A threonine lies among leucines and isoleucines on the helical surface of FliJ, a flagellar protein from Laceyella. This largely hydrophobic patch, bordered by glutamates, glutamines and arginines, is the site for the nanobody we follow here. Every structure and outcome reflects a prediction model's view of the interface, and none is a lab result.

Target sequence: MFTHRFEQEILLIQRDIQDCERQIAFHQDEMQRAHRHGETEIERFHRQEQLRWERKLRECTRDLIQAEQRLELAKQEEAAFLARNSDARQAGRSRNTWS

Starting nanobody: EVQLVESGGGLVQPGGSLRLSCAASDYISNFKFVGWYRQAPGKGREFVAAIIRGDTPIYADSVKGRFTISRDNSKNTVYLQMNSLRAEDTAVYYCAARSLLPSGYAYWGQGTQVTVSS

Here is the predicted structure of the unmutated complex.
Amino acid sequence: MFTHRFEQEILLIQRDIQDCERQIAFHQDEMQRAHRHGETEIERFHRQEQLRWERKLRECTRDLIQAEQRLELAKQEEAAFLARNSDARQAGRSRNTWS
Amino acid sequence: EVQLVESGGGLVQPGGSLRLSCAASDYISNFKFVGWYRQAPGKGREFVAAIIRGDTPIYADSVKGRFTISRDNSKNTVYLQMNSLRAEDTAVYYCAARSLLPSGYAYWGQGTQVTVSS
């Protein structure tokens, strides 16, 4: 209810993180292969790409932490709302029942 | 199965310092996210600080400049140095080692109480 859009945002960020992880792994593998074959320019290219994807991963991770904090705040607001409604119903029932 | 055990909590005056430790039963270098969350009474769990992908720290804005996260791989331990403590830092502090992906792993410690009071 209060939380659905925040949960969707988190899932989208997690897909980006997963993509970053796959790209890092790919370029790490290609860098090592180029190194074994003495292909210096290819190795350098993959090193630079790995670094670029690692920067993106850090950005996505910061976004995830922020999105999770927004979700947690939304959960707190929902819980407070439900507690006020539960207290009001219980108080009303206690007041209305003399037994 | 991975166990995380926090220690170092206690009662401290405003402006004081504490160092929290989180000892892991498995290699902490295997985790892409290791860090600290806290929960004050009646509030939700709040991110504090983490080390991601080895060595890169991330801090909540509320603790930047006051808290420092670090790790010692030889001891399988993550530390949170907390300086210039304030009353609003009062909470149970939890160590967490987690995946950042859906359905990934998440391991939590039992928590250690930090109380900042005059």

Residues are numbered sequentially along each chain, without an antibody numbering scheme. The threonine is the target's T61, and the binder's CDR2 loop meets it with I52 and I58. In that loop, I58 also touches target R62, T56 rests on target R58, and R53 forms a salt bridge with target E21 while lying against target L57.

In the binder's CDR3, R98 pairs with target E68, and L100 sits against target I17 and L64 while making a backbone hydrogen bond with target Q14. Binder L101 meets target Q18, and binder P102 meets target L11 and Q14. Elsewhere, F33 of CDR1 and F47 of the framework share target I65, and framework R45 makes a backbone hydrogen bond with target E72. Each candidate is built from the running best and compared with it, beginning with this design.

The first candidate carries R53K in CDR2. Here's the takeaway: predicted binding deteriorates sharply. The arginine pairs with target E21 and lies along target L57, whereas the lysine variant cannot be placed on the target with confidence. Lysine keeps the positive charge but has a shorter reach and lacks arginine's flat, hydrogen-bonding guanidinium group, so it may fit these surroundings less well. That alone does not show that the salt bridge is required.

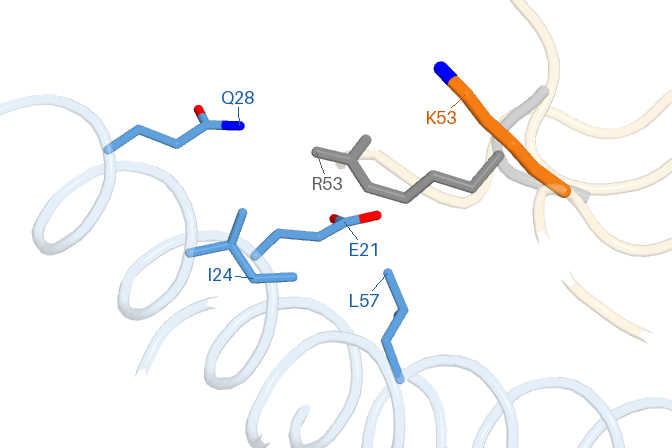
R53K is shown near target E21, I24, Q28 and L57, with the old side chain gray, the new one orange and the target's residues blue. Dashes in these pictures mark polar contacts in a single prediction; the text goes by what most predictions agree on, which may be fewer bonds.

The next substitution is R98S in CDR3, and it compromises predicted affinity for the target. Serine is short and uncharged, and it finds no lasting contact to replace the salt bridge with target E68. The binder also shifts: its F33 leaves target I65, and its L100 loses both target I17 and the hydrogen bond with target Q14. New contacts, from binder L101 to target L57 and from binder P102 to target L64, do not make up the difference. The charge pair probably helps hold the loop in register.

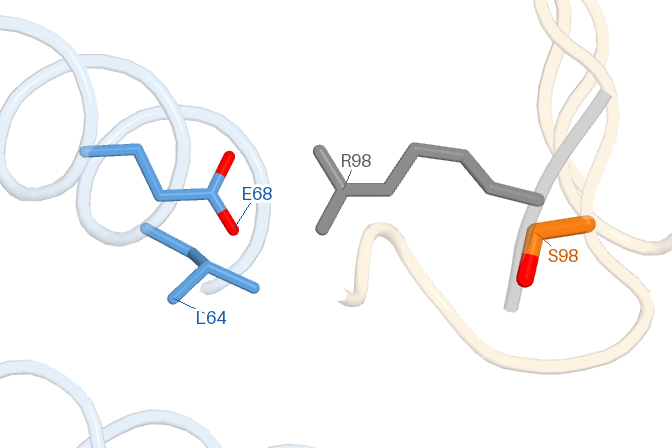
R98S is shown beside target L64 and E68.

Another candidate combines S29A in CDR1, D55R in CDR2 and L101N in CDR3. For modelled binding, the set is strongly detrimental. Of the original residues, only L101 has a steady partner, target Q18, and the variant has no reliable bound arrangement. Replacing leucine with a polar amide could disturb that contact, but the other changes could affect their own loops, so the loss cannot be assigned to any one of them.

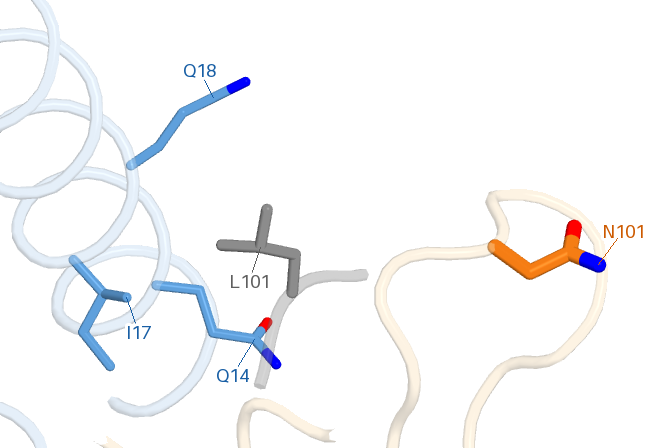
L101N is overlaid on the earlier design's pose, near target Q14, I17 and Q18.

Now consider S99D in CDR3. The takeaway is that computed binding deteriorates greatly. The serine has no persistent contact with the target and the variant's placement is uncertain, so contacts do not explain the result. One possibility is that a negative charge between binder R98 and L100 distorts the stretch of loop that presents them.

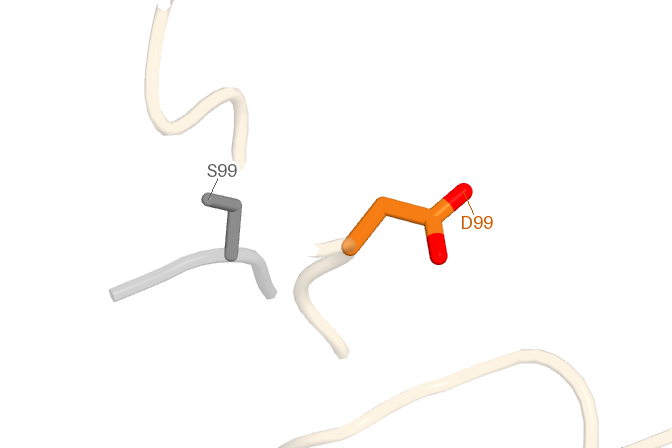
S99D is overlaid on the earlier design's pose, with no target residue close enough to draw.

Next door, the R98N substitution severely compromises expected affinity. The model no longer settles on a complex, where before it paired the arginine with target E68. Asparagine can form hydrogen bonds, but like serine it offers neither length nor positive charge. Together, the two substitutions suggest that polarity alone is not enough opposite this glutamate.

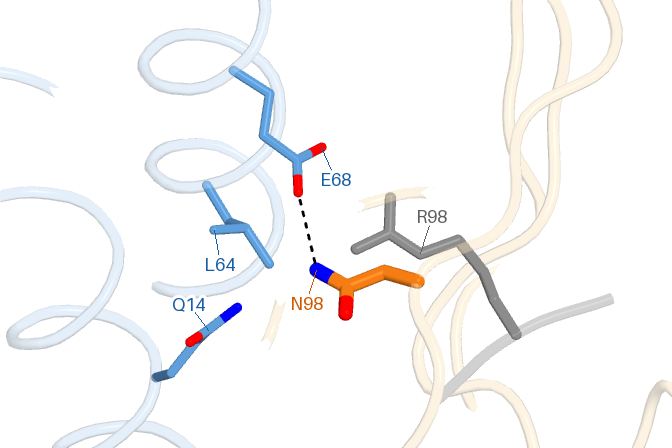
R98N is shown with target Q14, L64 and E68.

The following candidate joins T56S and I58V in CDR2 with L100F in CDR3. For predicted binding, the combination is highly detrimental. In the running best, T56 lies on target R58, I58 on target T61 and R62, and L100 on target I17 and L64; the variant gives no trustworthy structure to compare. Both CDR2 substitutions remove a carbon, while phenylalanine adds bulk. Each keeps its broad chemical class, which suggests that shape matters too.

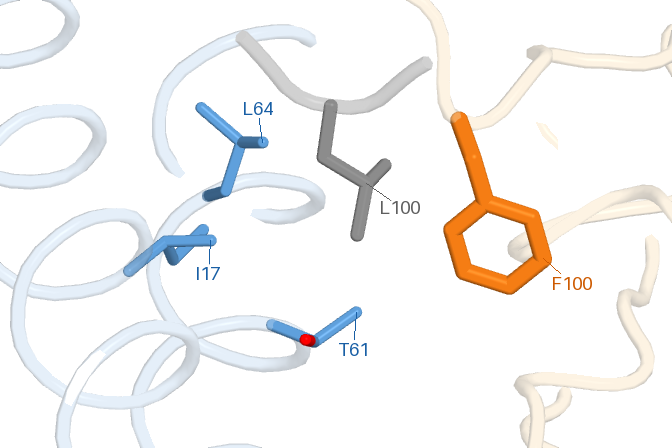
L100F is superimposed on the earlier design's pose beside target I17, T61 and L64.

With F33W in CDR1, the takeaway is a steep deterioration in modelled binding. Phenylalanine rests against target I65, but with tryptophan the binder finds no convincing position. Both side chains are aromatic, so a plausible difficulty is that the larger, fused ring has too little room.

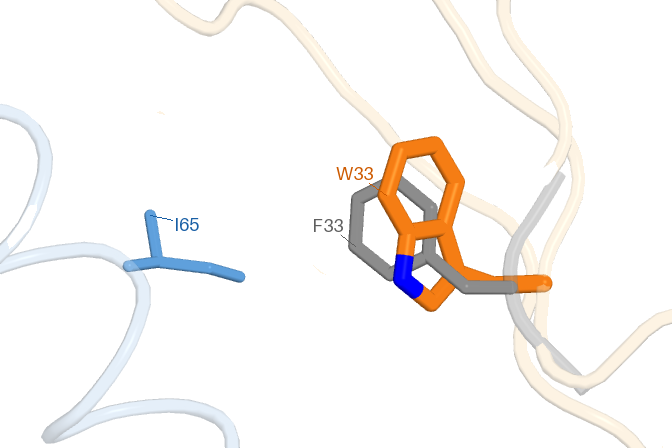
F33W is overlaid on the earlier design's pose next to target I65.

Take K32N in CDR1, I58S in CDR2 and L100V in CDR3 together. These substitutions heavily compromise computed affinity. Binder K32 only grazes target E21, whereas I58 and L100 cover the patch around target T61 and L64. Shrinking both may remove useful hydrophobic surface, although without a dependable model of the complex we cannot separate their effects from that of K32N.

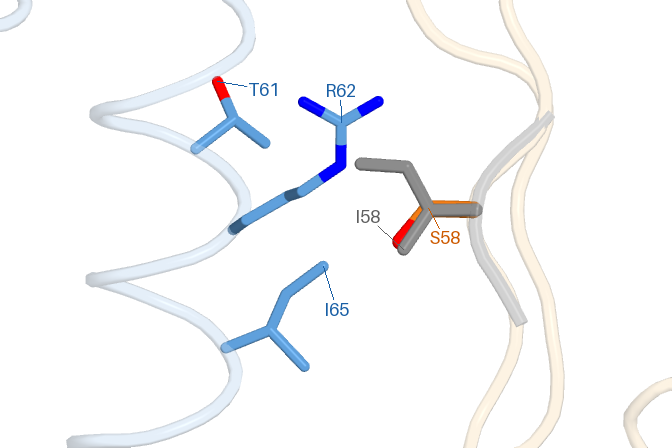
I58S is laid over the earlier design's pose near target T61, R62 and I65.

A further candidate carries R53N and I58K in CDR2 with L100E in CDR3. For binding to the target, this set is predicted to be very detrimental. It removes the charge that pairs with target E21, puts a lysine where isoleucine touched the positive target R62, and puts a glutamate where leucine met target I17 and L64. No clear binding mode emerges. The lost pairing, repulsion between like charges and the cost of burying a charge could each contribute.

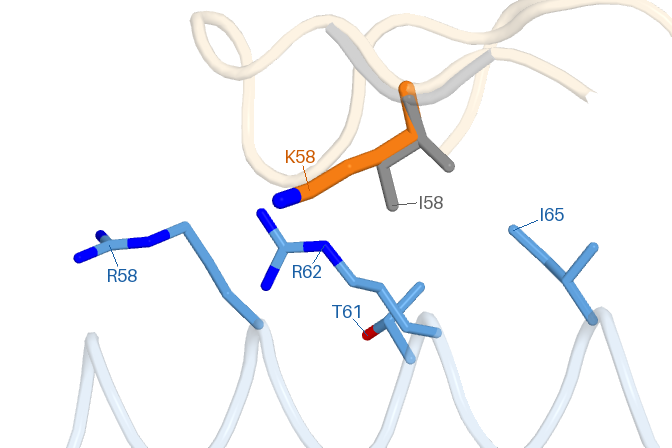
I58K is superimposed on the earlier design's pose among target R58, T61, R62 and I65.

Here's the takeaway for L101T in CDR3: predicted binding holds about steady. Threonine keeps the leucine's contact with target Q18 and adds a backbone hydrogen bond with target Q14. This glutamine-lined edge of the site seems able to accept a smaller, more polar neighbour. An added hydrogen bond need not bring a net gain, since polar groups give up water to form it, and the substitution is not carried forward.

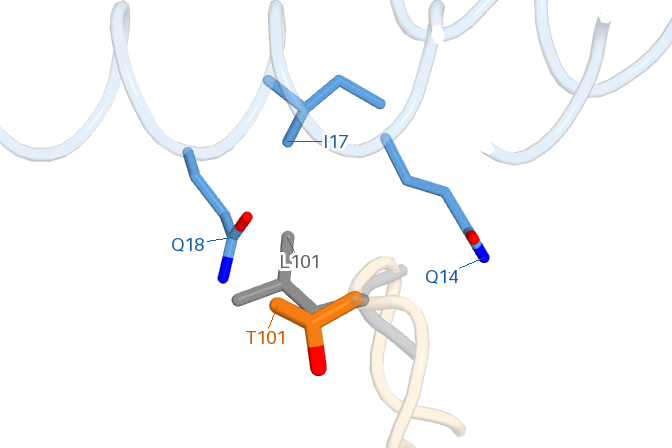
L101T is shown with target Q14, I17 and Q18.

Next come I52P and I58W in CDR2, together with L100K in CDR3. The trio greatly compromises modelled affinity. Both original isoleucines touch target T61 and the leucine touches target I17 and L64, but the variant cannot be positioned reliably. Proline restricts the backbone, tryptophan demands space and lysine brings charge to a hydrophobic spot, so any of them might be responsible.

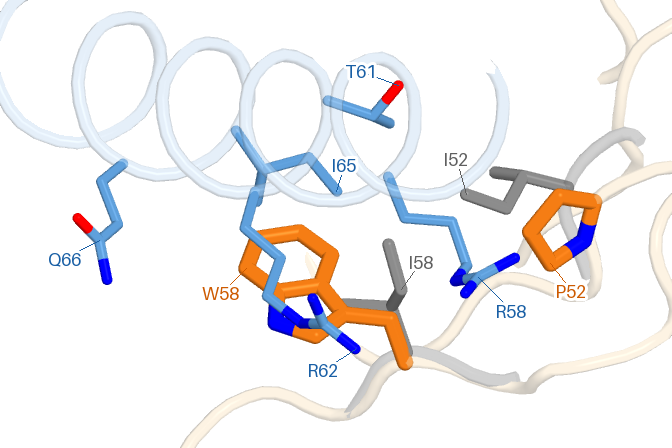
I58W and I52P are overlaid on the earlier design's pose near target R58, T61, R62, I65 and Q66.

On its own, L100V in CDR3 is detrimental to expected binding. Leucine reaches target I17 and L64 and makes the backbone hydrogen bond with target Q14, while valine holds no stable contact. The neighbours change as well: binder L101 loses target Q18, and binder P102 trades target L11 for I17. Valine is shorter and branches closer to the backbone, which may both limit its reach and alter how the loop sits.

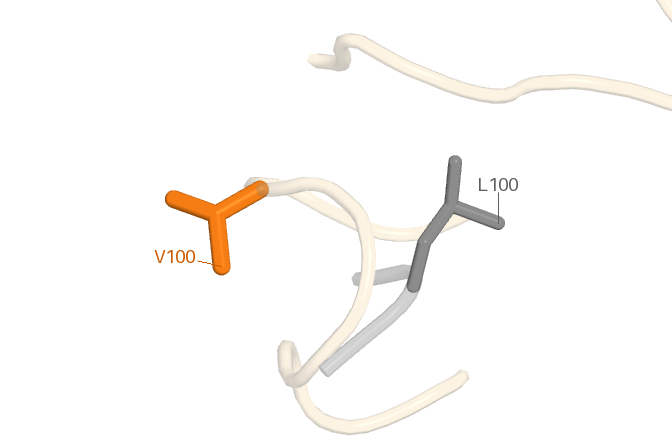
L100V is shown with the old binder laid onto the new pose and no target residue near enough to draw.

For I58Q in CDR2, the takeaway is that computed binding falls a long way. The isoleucine lies against target T61 and R62, and with glutamine the bound arrangement becomes uncertain. Earlier changes at binder position 58 came in groups, so this candidate shows that the position is sensitive by itself. A nonpolar side chain probably suits the threonine's methyl group and the arginine's hydrocarbon stem better than an amide does.

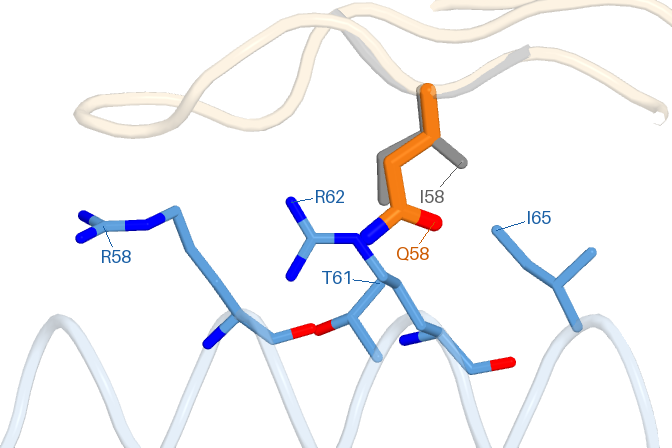
I58Q is laid over the earlier design's pose beside target R58, T61, R62 and I65.

The F33L substitution in CDR1 largely spares predicted affinity. Where phenylalanine sits against target I65, leucine only brushes target T61 and I65. Close aromatic contact therefore looks dispensable here, and the comparison with tryptophan suggests that the position tolerates shrinking better than growing. With no clear gain, the running best keeps F33.

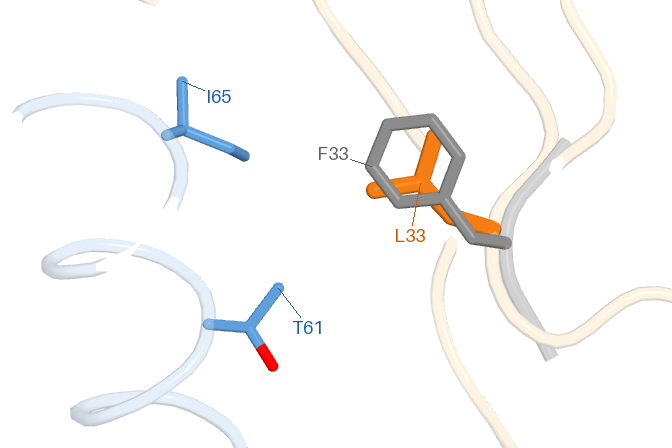
F33L is shown next to target T61 and I65.

Another candidate brings together F33Y in CDR1 with P57L and I58V in CDR2. For modelled binding, the combination is severely detrimental. Originally, binder F33 touches target I65, binder I58 touches target T61 and R62, and binder P57 has no regular partner; the variant yields no credible complex. The added hydroxyl, the loss of proline's rigidity and the shorter aliphatic side chain are all possible causes, and none is tested alone.

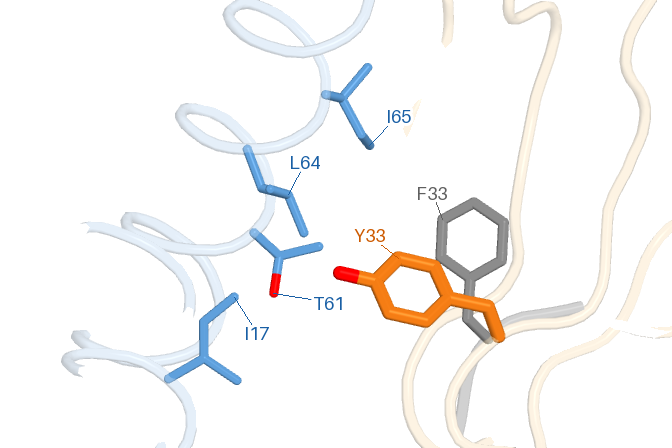
F33Y is superimposed on the earlier design's pose with target I17, T61, L64 and I65.

Now take L100F in CDR3 by itself. Here the takeaway is that predicted binding deteriorates. The ring keeps the contacts with target I17 and L64 and also reaches target T61, but the backbone hydrogen bond with target Q14 disappears and binder P102 loses target L11. Accommodating the ring seems to displace the loop, so a side chain can touch more of the target while the interface as a whole suffers.

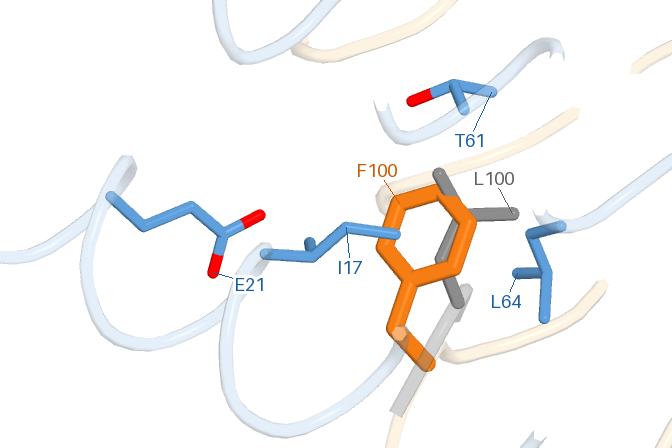
L100F is shown among target I17, E21, T61 and L64.

The next candidate changes CDR2 with R53G, D55R and T56V. Together, these substitutions boost predicted affinity for the target. Glycine gives up the salt bridge with target E21 and only skims target L57. In exchange, R55 lies against target E54 and forms a salt bridge with it, where the aspartate had no steady contact. V56 keeps the threonine's contact with target R58 and adds target E54. Binder P57 also gains a backbone hydrogen bond with target R58, while binder F33 loses target I65.

Turning a negative side chain into a positive one near a glutamate makes electrostatic sense, and glycine's flexibility may let the loop settle against the helix. Still, the credit belongs to the set: none of its members is tested alone, and D55R also appears in an earlier candidate that fares badly. All three are carried forward in the new running best.

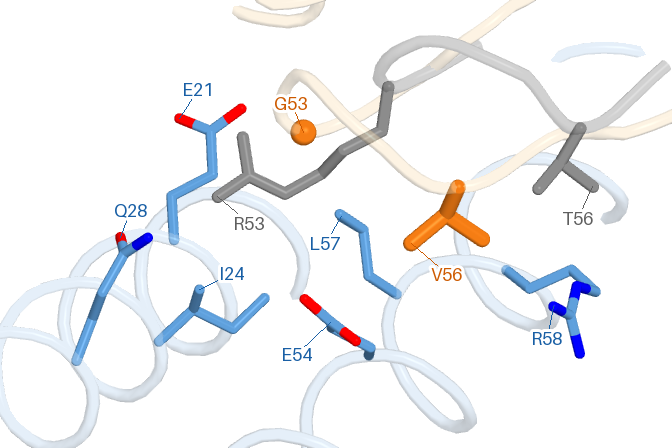
R53G and T56V are shown with target E21, I24, Q28, E54, L57 and R58.

On this background, the next substitution is I58L in CDR2, which is beneficial for computed binding. Isoleucine here touches target R58, T61 and R62, whereas leucine keeps target R58 and T61 only. Binder R55 also stops lying closely against target E54, although their salt bridge remains. The contacts thus do not explain the gain. Leucine has the same size and hydrophobic character with different branching, so it may simply sit more comfortably. I58L joins the running best.

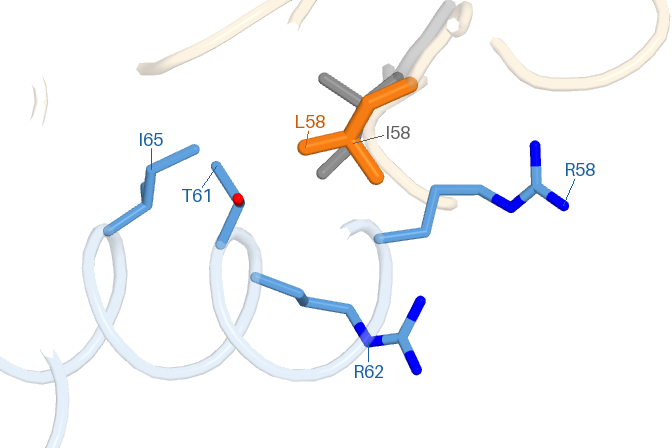
I58L is shown beside target R58, T61, R62 and I65.

Returning to CDR3 with L100Y, the takeaway is that expected binding deteriorates. In the running best, the leucine touches target I17, T61 and L64 and keeps its backbone hydrogen bond with target Q14. Tyrosine sustains none of this, and binder L101 loses target Q18, although binder F33 picks up target T61. As with valine and phenylalanine, the likely cause is a poorer match in shape, perhaps compounded by a hydroxyl facing nonpolar residues. The leucine stays.

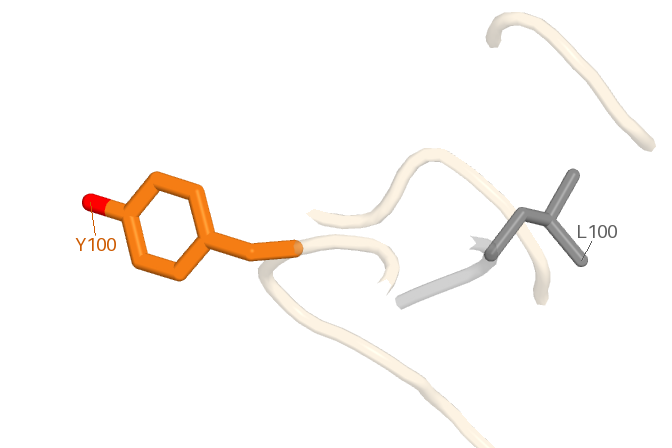
L100Y is shown with the old binder laid onto the new pose, without any target residue close enough to draw.

The overall best design carries R53G, D55R, T56V and I58L, all in CDR2. Its predicted binding is far better than that of the starting nanobody, and its interface is modelled with confidence.

Final sequence: EVQLVESGGGLVQPGGSLRLSCAASDYISNFKFVGWYRQAPGKGREFVAAIIGGRVPLYADSVKGRFTISRDNSKNTVYLQMNSLRAEDTAVYYCAARSLLPSGYAYWGQGTQVTVSS

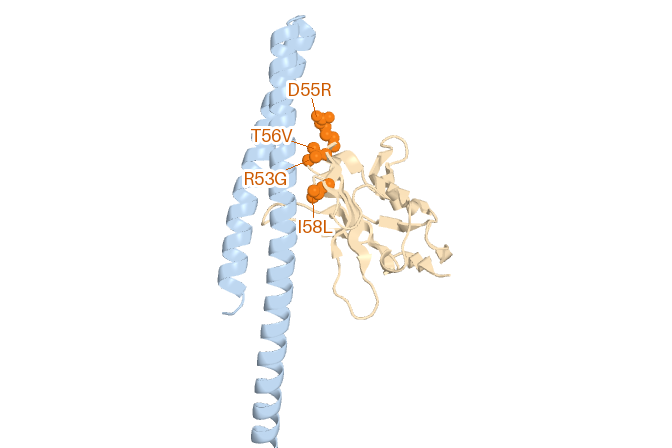
The whole final complex is shown with the target pale blue, the binder pale orange and the side chains that differ from the start as orange spheres.

Against this face of FliJ, the predictions favor aliphatic side chains in the middle and positive charges at the edges. Binder I52 covers target L57 and T61, binder L58 covers target R58 and T61, and binder L100 fits against target I17, T61 and L64 while making its backbone hydrogen bond with target Q14. Leucine is the best residue tried at both binder positions 58 and 100. Around this centre, the predictions favor binder R98 opposite target E68 and, as a group, binder G53, R55 and V56, with the arginine and valine meeting target E54. Binder F47 on target I65, K32 on target E21, L101 on target Q18, and P102 on target L11 and Q14 complete the interface.

In the starting design, the predictions tolerate leucine at binder position 33 and threonine at 101. They disfavor tryptophan at 33, lysine at 53, glutamine at 58, short neutral side chains at 98, aspartate at 99, and valine, phenylalanine or tyrosine in place of the binder's L100.